# Reshaping an antibody against copper-transporting ATPase 1

The starting design was an antibody Fv whose loops lay across a largely helical face of a small domain from copper-transporting ATPase 1, the Menkes disease protein.

Target sequence: MKTVLKVEGMTCEHCVKHVKEALEGVAGVKSAKVSLKDKSAKVDHSDSVTPEKLKAAVTEAGFEAA

Starting design: VH: QVQLQQSGPRLVRPSQTLSLTCAISGDSILSSYPWWSWIRQSPSRGLEWLGRTFPFIPGKNDYAVSVKSRITVNPDTSRNQFTLQLNSVTPEDTALYYCARLRHGNTENSRHYWGQGTLVTVSS VL: QSALTQPASVSGSPGQSITISCTGTSSDLVGMLLVTWYQQHPDKAPKVLLYYADTRASGVSSRFSGSKSGNTASLTISGLQAEDQADYHCSSIIRNRNRVFGGGTKLTVL

Predicted complex (target, then binder):
Amino acid sequence: MKTVLKVEGMTCEHCVKHVKEALEGVAGVKSAKVSLKDKSAKVDHSDSVTPEKLKAAVTEAGFEAA
Amino acid sequence: QVQLQQSGPRLVRPSQTLSLTCAISGDSILSSYPWWSWIRQSPSRGLEWLGRTFPFIPGKNDYAVSVKSRITVNPDTSRNQFTLQLNSVTPEDTALYYCARLRHGNTENSRHYWGQGTLVTVSS
Amino acid sequence: QSALTQPASVSGSPGQSITISCTGTSSDLVGMLLVTWYQQHPDKAPKVLLYYADTRASGVSSRFSGSKSGNTASLTISGLQAEDQADYHCSSIIRNRNRVFGGGTKLTVL
Repeated sequence: MKTVLKVEGMTCEHCVKHVKEALEGVAGVKSAKVSLKDKSAKVDHSDSVTPEKLKAAVTEAGFEAA
Repeated sequence: QVQLQQSGPRLVRPSQTLSLTCAISGDSILSSYPWWSWIRQSPSRGLEWLGRTFPFIPGKNDYAVSVKSRITVNPDTSRNQFTLQLNSVTPEDTALYYCARLRHGNTENSRHYWGQGTLVTVSS
Repeated sequence: QSALTQPASVSGSPGQSITISCTGTSSDLVGMLLVTWYQQHPDKAPKVLLYYADTRASGVSSRFSGSKSGNTASLTISGLQAEDQADYHCSSIIRNRNRVFGGGTKLTVL
């Protein structure tokens, strides 16, 4: 499955890397593509992963998700 | 192996500022996973998260509401350390203080690391 | 008062299963999905067991499992052993990225 999140507060490539690693640290996530320009994350994950869990991971990383 | 070594005074008078330092070895404060936290523990309040700093963005800190008006957490990247300042302390700030890296995830950087703890007493 | 409530103590015998609850008492919780469970032995710093409610940290025994339902997260310890005797803490994030801890649960192994 694929989920697209809006991610606010990223201002540098270190932020992008941190958000990507936070999302990929969720069990069942295969990959995350995080874009500073688009303020978004495209997440490829199993059916067991909910958008709520992905948003939780972004919040834990210190950024806002929608 | 990452280690966090704490230093600072163990006795602070009421109304003064509590200052603690957490020195990092075995990794950089500017690592890929750079949230660095302060937590304290007391018999009356249990564990309390105080705040954290993100050194890659100047001024990016999250502080607990209960201490937000009195707390500052500063990274010092040149010394590979970060500090806690807690202003206007009272005896209720007496606690065992920990610095920590509270990182989650499946990667090799998902390990949590805690300092050794510093018991700070606030008393006349 | 904490935004997360835990029982003050629980007990069990070796080989049994026990469950420790962590219940959110504030409508401002971001979600129980961010619950982290810690084990703390006397005179030691807390050690993470589970994060994101149900994911075991690296090196943690499969005897430790987690779940959530509604505003309650649960830590279950199966095959209880003497070394499991410790304090257990939950934490989560509430609005504005404030992290909070529960009051802690003392587990006694009889």

All interfaces here were predicted, and every change in binding was computed rather than measured. Numbering runs sequentially along each chain; antibody residues are marked VH or VL, and unmarked residues belong to the target.

VH covered the helix carrying H14, C15 and H18, and reached across to the stretch from E60 to F63. VL lay along the helix running from E52 to A61, where VL D54 formed a salt bridge with K53. The chains met at E60, which drew hydrogen bonds from VH R52 and VH H104 and a salt bridge from VL R99. Each mutant was built on the running best, initially this design, and compared with it.

## 1. VL R97Y

VL R97, which rested against the target loop at G62, became tyrosine. The replacement was expected to leave affinity about the same. The ring kept G62 and added T59, while VH H104 lost its hydrogen bond to E60, so gain and loss may have cancelled.

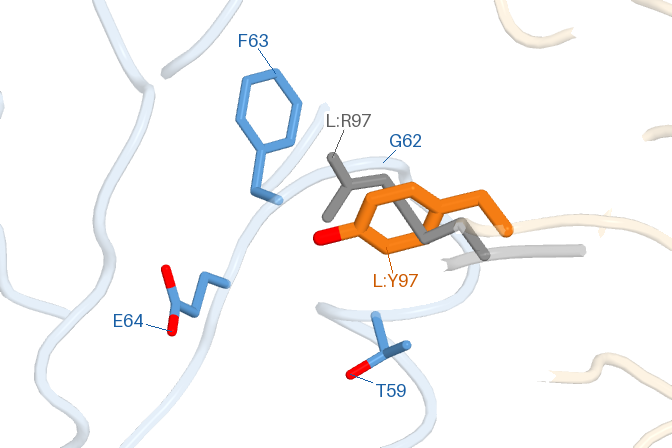
VL R97Y is shown near T59, G62, F63 and E64, with the old side chain gray, the new one orange and target residues blue. Here and below, any dashes link polar atoms that lie close in one sampled model; only those that persist from model to model count as bonds in the text.

## 2. VH F56Y and VL D54G

VH F56, lying against H14, gained a hydroxyl, and VL D54, paired with K53, became glycine. Predicted affinity held steady. The tyrosine still met H14, but the glycine made no lasting contact, suggesting that this salt bridge was dispensable here.

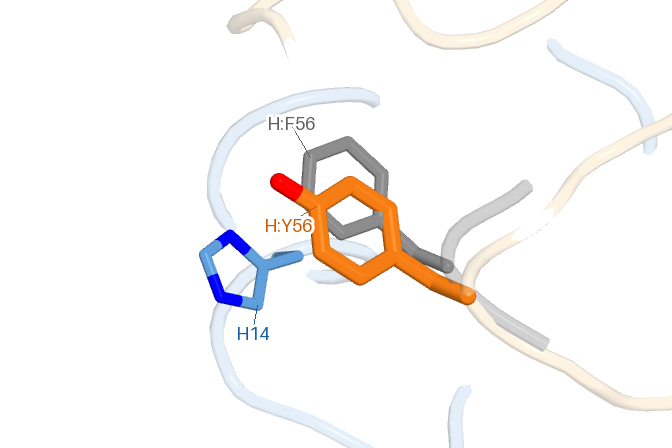
VH F56Y is shown beside H14.

## 3. VH W35I

Isoleucine replaced VH W35, which touched H18, A61 and G62 and hydrogen-bonded to the A61 backbone. No real change in affinity was expected. Isoleucine kept only H18, and VH F54 lost touch with that histidine. However, VH Y33 gained H14, K17 and a hydrogen bond from its backbone to H18, perhaps compensating.

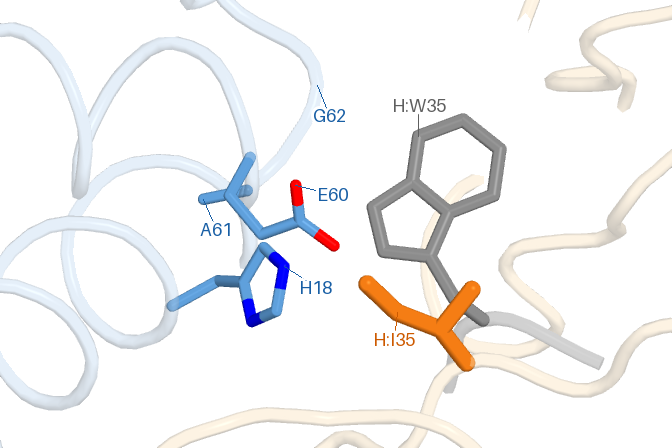
VH W35I appears with H18, E60, A61 and G62.

## 4. VH S32R, F56Q and H104N

Before these replacements, VH S32 grazed K17, H18 and E21, VH F56 leaned on H14, and VH H104 lay against E60 and hydrogen-bonded to it. Computed affinity stayed level. Glutamine retained H14 and asparagine retained the hydrogen bond, which may explain the tolerance. Elsewhere, VH N106 formed a backbone hydrogen bond with G25, and VH I57 let go of C15.

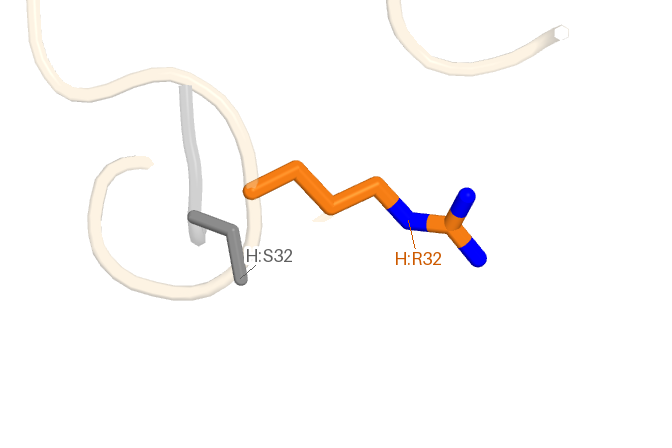
VH S32R is shown with the old binder laid onto the new pose and no target residue near enough to draw.

## 5. VL I93V

VL I93, which sat against E60, was shortened to valine. This mutant was expected to bind about as well as the running best. Valine only brushed E60, so the fuller contact probably contributed little.

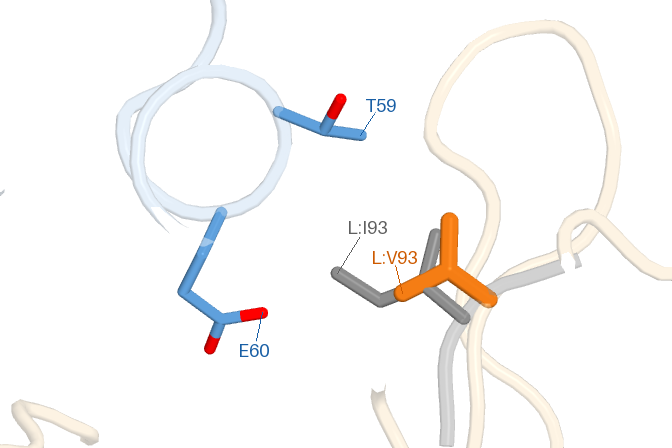
VL I93V is shown with T59 and E60.

## 6. VH Y33N and I57V

Smaller residues replaced VH Y33, next to H18, and VH I57, next to C15. The pair made little difference to predicted affinity. Asparagine had no stable partner, and valine merely skimmed T11, C12 and C15. The contacts did not explain why these losses were tolerated.

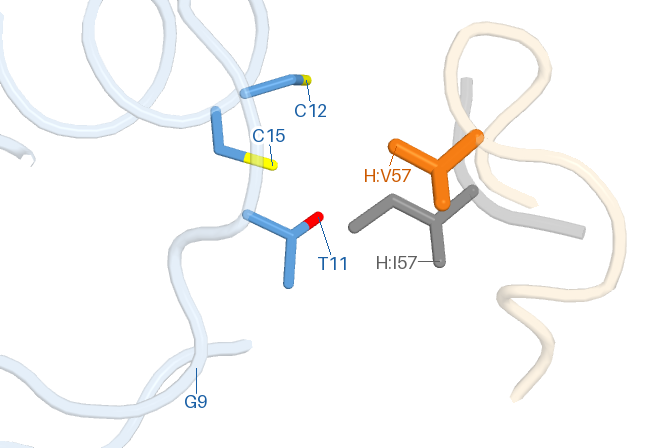
VH I57V appears near G9, T11, C12 and C15.

## 7. VH Y33N and G105A

VH Y33 again gave up its ring beside H18, while VH G105, in faint contact with G25, became alanine. Affinity was expected to remain similar. Asparagine grazed H18, alanine grazed E21 and G25, and VH W35 no longer rested on A61. The packing that was lost apparently mattered little.

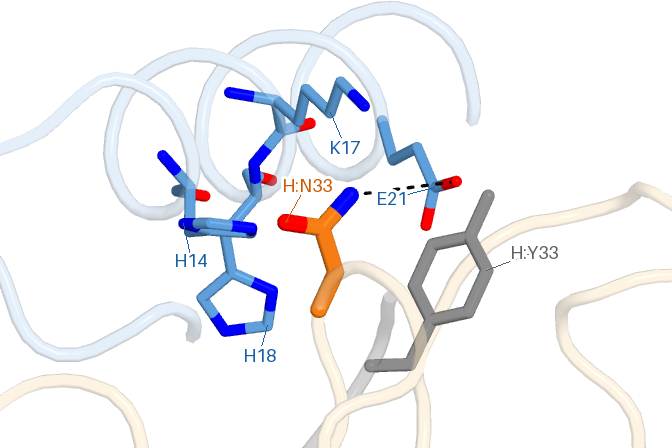
VH Y33N is shown with H14, K17, H18 and E21.

## 8. VL T55F

VL T55, which only just reached K53, became phenylalanine. Modelled affinity was essentially unchanged. The ring settled against A27 and K53, and VL R97 gained a hydrogen bond to the G62 backbone. Simply filling this space with a nonpolar group seemed to offer little.

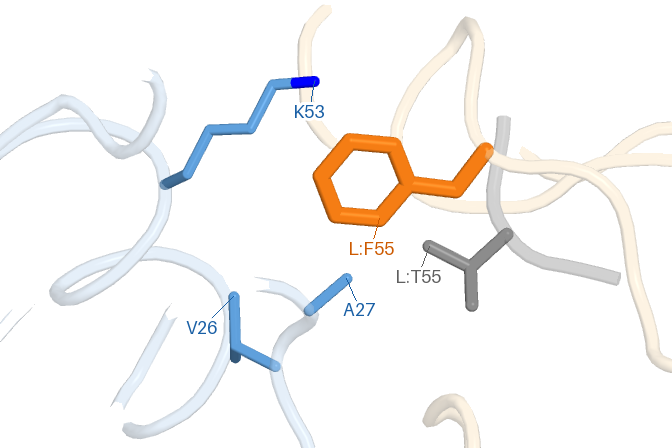
VL T55F appears with V26, A27 and K53.

## 9. VL T55D

The same VL T55, at the fringe of K53, next became aspartate. This replacement was expected to enhance affinity, and the mutant became the running best.

The aspartate formed a salt bridge with K53, nestled against A27 and hydrogen-bonded to its backbone. VL Y52 also gained K53, while VH W35 lost its packing against A61 and G62. Since phenylalanine had reached the same residues without benefit, the likely cause was polar chemistry: a short carboxylate can pair with a lysine while accepting a backbone hydrogen bond.

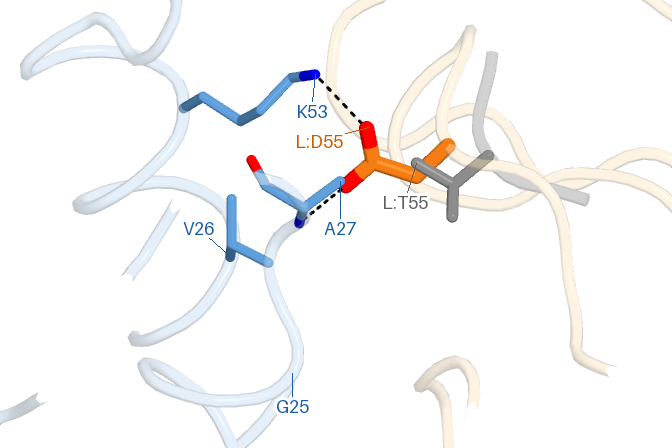
VL T55D is shown with G25, V26, A27 and K53.

## 10. VH G105L

With VL D55 carried forward, leucine replaced VH G105, which lightly touched G25. The change was expected to reduce affinity and was dropped. Leucine pressed against E21 and A22, and VH W35 regained G62, but VL Y52 lost A57 and E60, and VL D54 lost its salt bridge. Alanine had been tolerated here alongside another replacement, so leucine's greater bulk may have nudged the target away from VL.

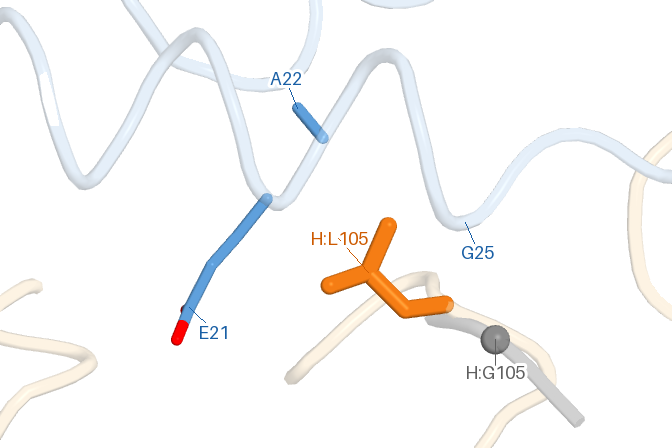
VH G105L appears beside E21, A22 and G25.

## 11. VH S32D

VH S32, in marginal contact with H18 and E21, became aspartate. No clear shift in affinity was predicted. The new negative charge sat near the likewise negative E21, but water may have softened the repulsion at this edge of the interface.

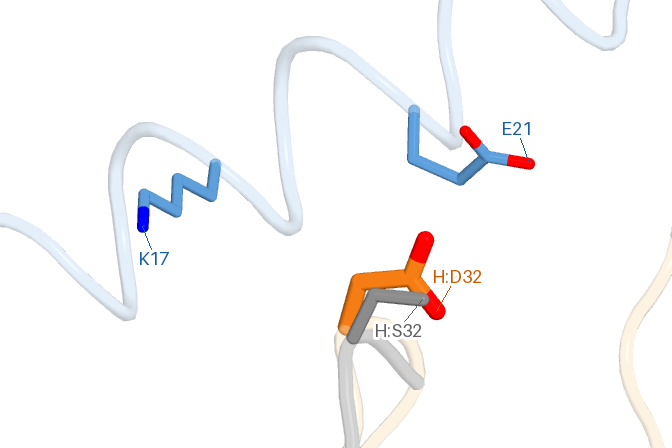
VH S32D is shown near K17 and E21.

## 12. VL D55V

Valine replaced VL D55, the partner of K53 and the A27 backbone. This was expected to reduce affinity, so the aspartate stayed. Valine made no consistent target contact, and the return of VH W35 to A61 and G62 evidently did not make up for that. The result again pointed to the value of the carboxylate.

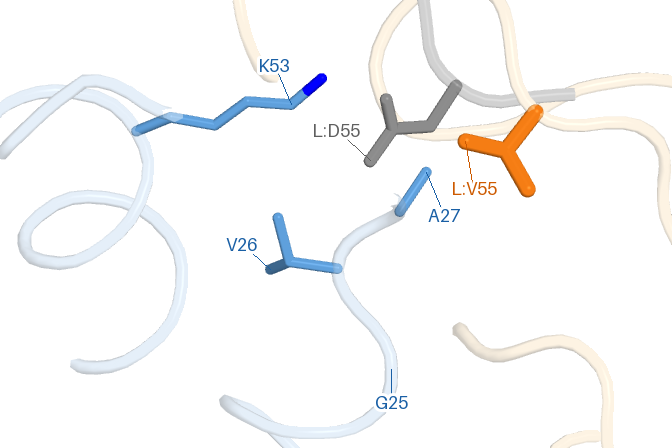
VL D55V appears with G25, V26, A27 and K53.

## 13. VH S32N, P34L and F54L

These replacements surrounded H18: VH P34 and VH F54 lay against it, while VH S32 skimmed it and E21. Together they left predicted affinity about where it was. VH L54 kept H18, VH L34 lost steady contact, and VH N32 grazed E21. VH Y33 may have compensated by reaching H14 and K17 and hydrogen-bonding to H18 through its backbone.

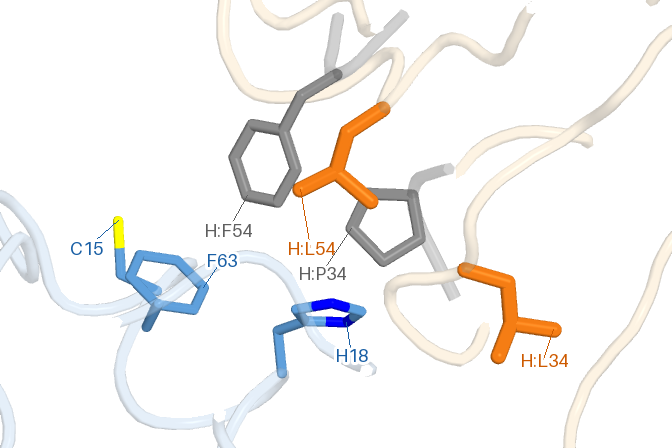
VH F54L and VH P34L are shown with C15, H18 and F63.

## 14. VH H104N and VL R99H

Both old residues held E60, VH H104 by a hydrogen bond and VL R99 by a salt bridge. The mutant was expected to roughly match the running best in affinity. Asparagine scarcely reached E60, and the new histidine had no steady partner. The original bonds may have done little more than repay the cost of stripping water from charged groups.

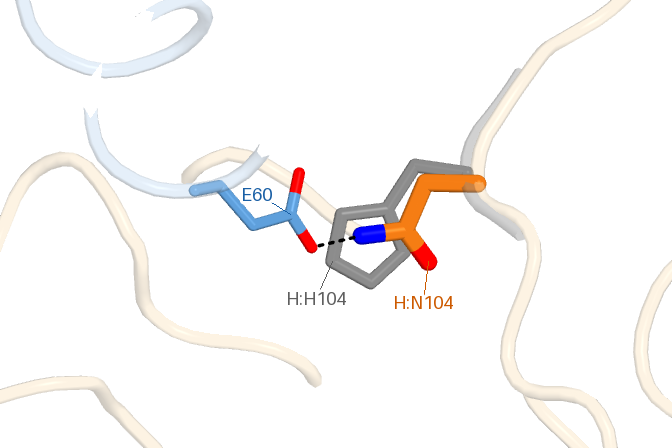
VH H104N is shown beside E60.

## 15. VH F56L with VL L33Y and L34S

In the running best, VH F56 touched H14, VL L33 touched E52, and VL L34 touched A56. Replacing all three was expected to enhance affinity, and the set was carried forward.

VH L56 kept H14, VL Y33 spanned E52 and K53, and VL S34 largely withdrew from A56. VL Y52 picked up A56, and VH W35 regained A61 and G62. A broad tyrosine ring may suit the long side chains of glutamate and lysine, and the small serine may have made room for VL Y52, but no replacement was tested alone.

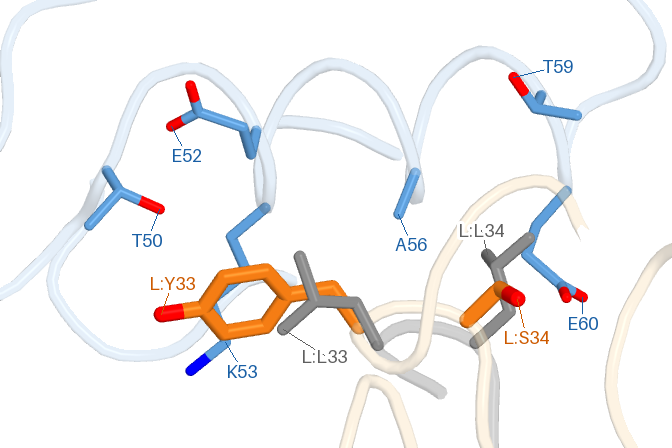
VL L33Y and VL L34S appear with target residues including E52, K53 and A56.

## 16. VH Y33V and W35F

VH Y33, resting on H18, became valine. Phenylalanine replaced VH W35, which contacted H18, A61 and G62 and hydrogen-bonded to H18 and the A61 backbone. The pair was expected to enhance affinity, giving a new running best.

Valine fitted against K17, H18 and E21, whereas phenylalanine kept only the packing against H18. VH I57 gained H14 and H18, and the framework residue VL Y51 hydrogen-bonded to the G25 backbone, although VL Y52 lost A56. Smaller side chains may have let this helix sit more snugly. Size alone seemed insufficient, since mutants carrying VH W35I or VH Y33N had been neutral, so the particular shapes or their combination probably mattered.

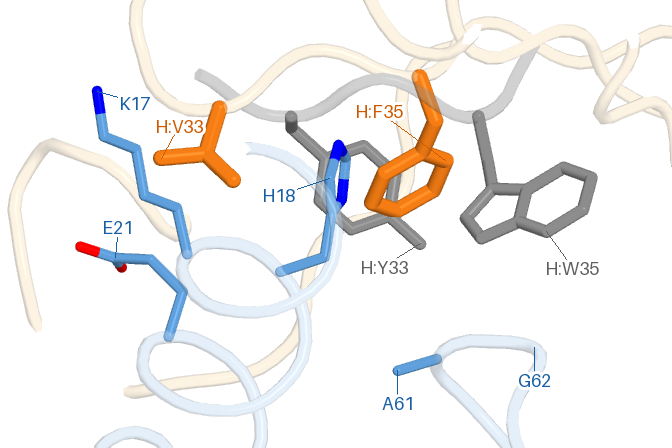
VH Y33V and VH W35F are shown with K17, H18, E21, A61 and G62.

## The resulting design

The overall best carried VH Y33V, W35F and F56L with VL L33Y, L34S and T55D. Together these were expected to enhance affinity greatly over the start, and the interface was predicted with confidence.

Final design: VH: QVQLQQSGPRLVRPSQTLSLTCAISGDSILSSVPFWSWIRQSPSRGLEWLGRTFPLIPGKNDYAVSVKSRITVNPDTSRNQFTLQLNSVTPEDTALYYCARLRHGNTENSRHYWGQGTLVTVSS VL: QSALTQPASVSGSPGQSITISCTGTSSDLVGMYSVTWYQQHPDKAPKVLLYYADDRASGVSSRFSGSKSGNTASLTISGLQAEDQADYHCSSIIRNRNRVFGGGTKLTVL

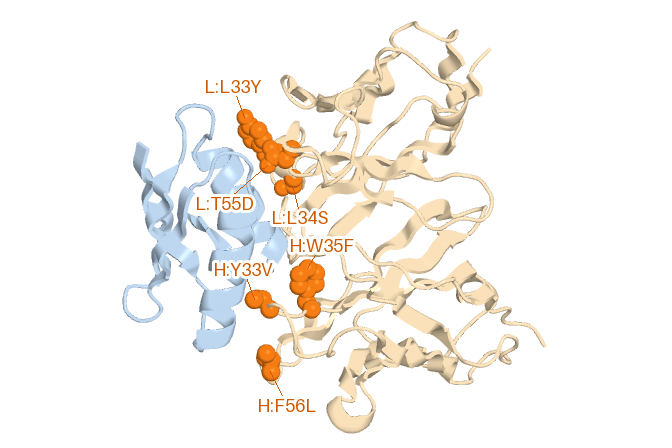
The whole final complex is shown with the target pale blue, the binder pale orange and side chains that differ from the start as orange spheres.

## What this target wants from a binder

The predictions most clearly favored aspartate at VL 55, linking K53 to the A27 backbone. Nearby, they favored tyrosine at VL 33 over E52 and K53 with a small serine at VL 34, as a set with leucine at VH 56 against H14. Around H18, they preferred compact hydrophobic packing from VH V33 and VH F35 together, flanked by VH F54 and VH I57.

The aromatic VL Y52 spanned V26, K53, A57 and E60 in the best design. Polar partners also surrounded E60, although those at VH 104 and VL 99 proved replaceable. The choices to avoid, according to the predictions, were a nonpolar residue in place of the VL 55 aspartate and a bulky one such as leucine at VH 105, where a small residue was favored.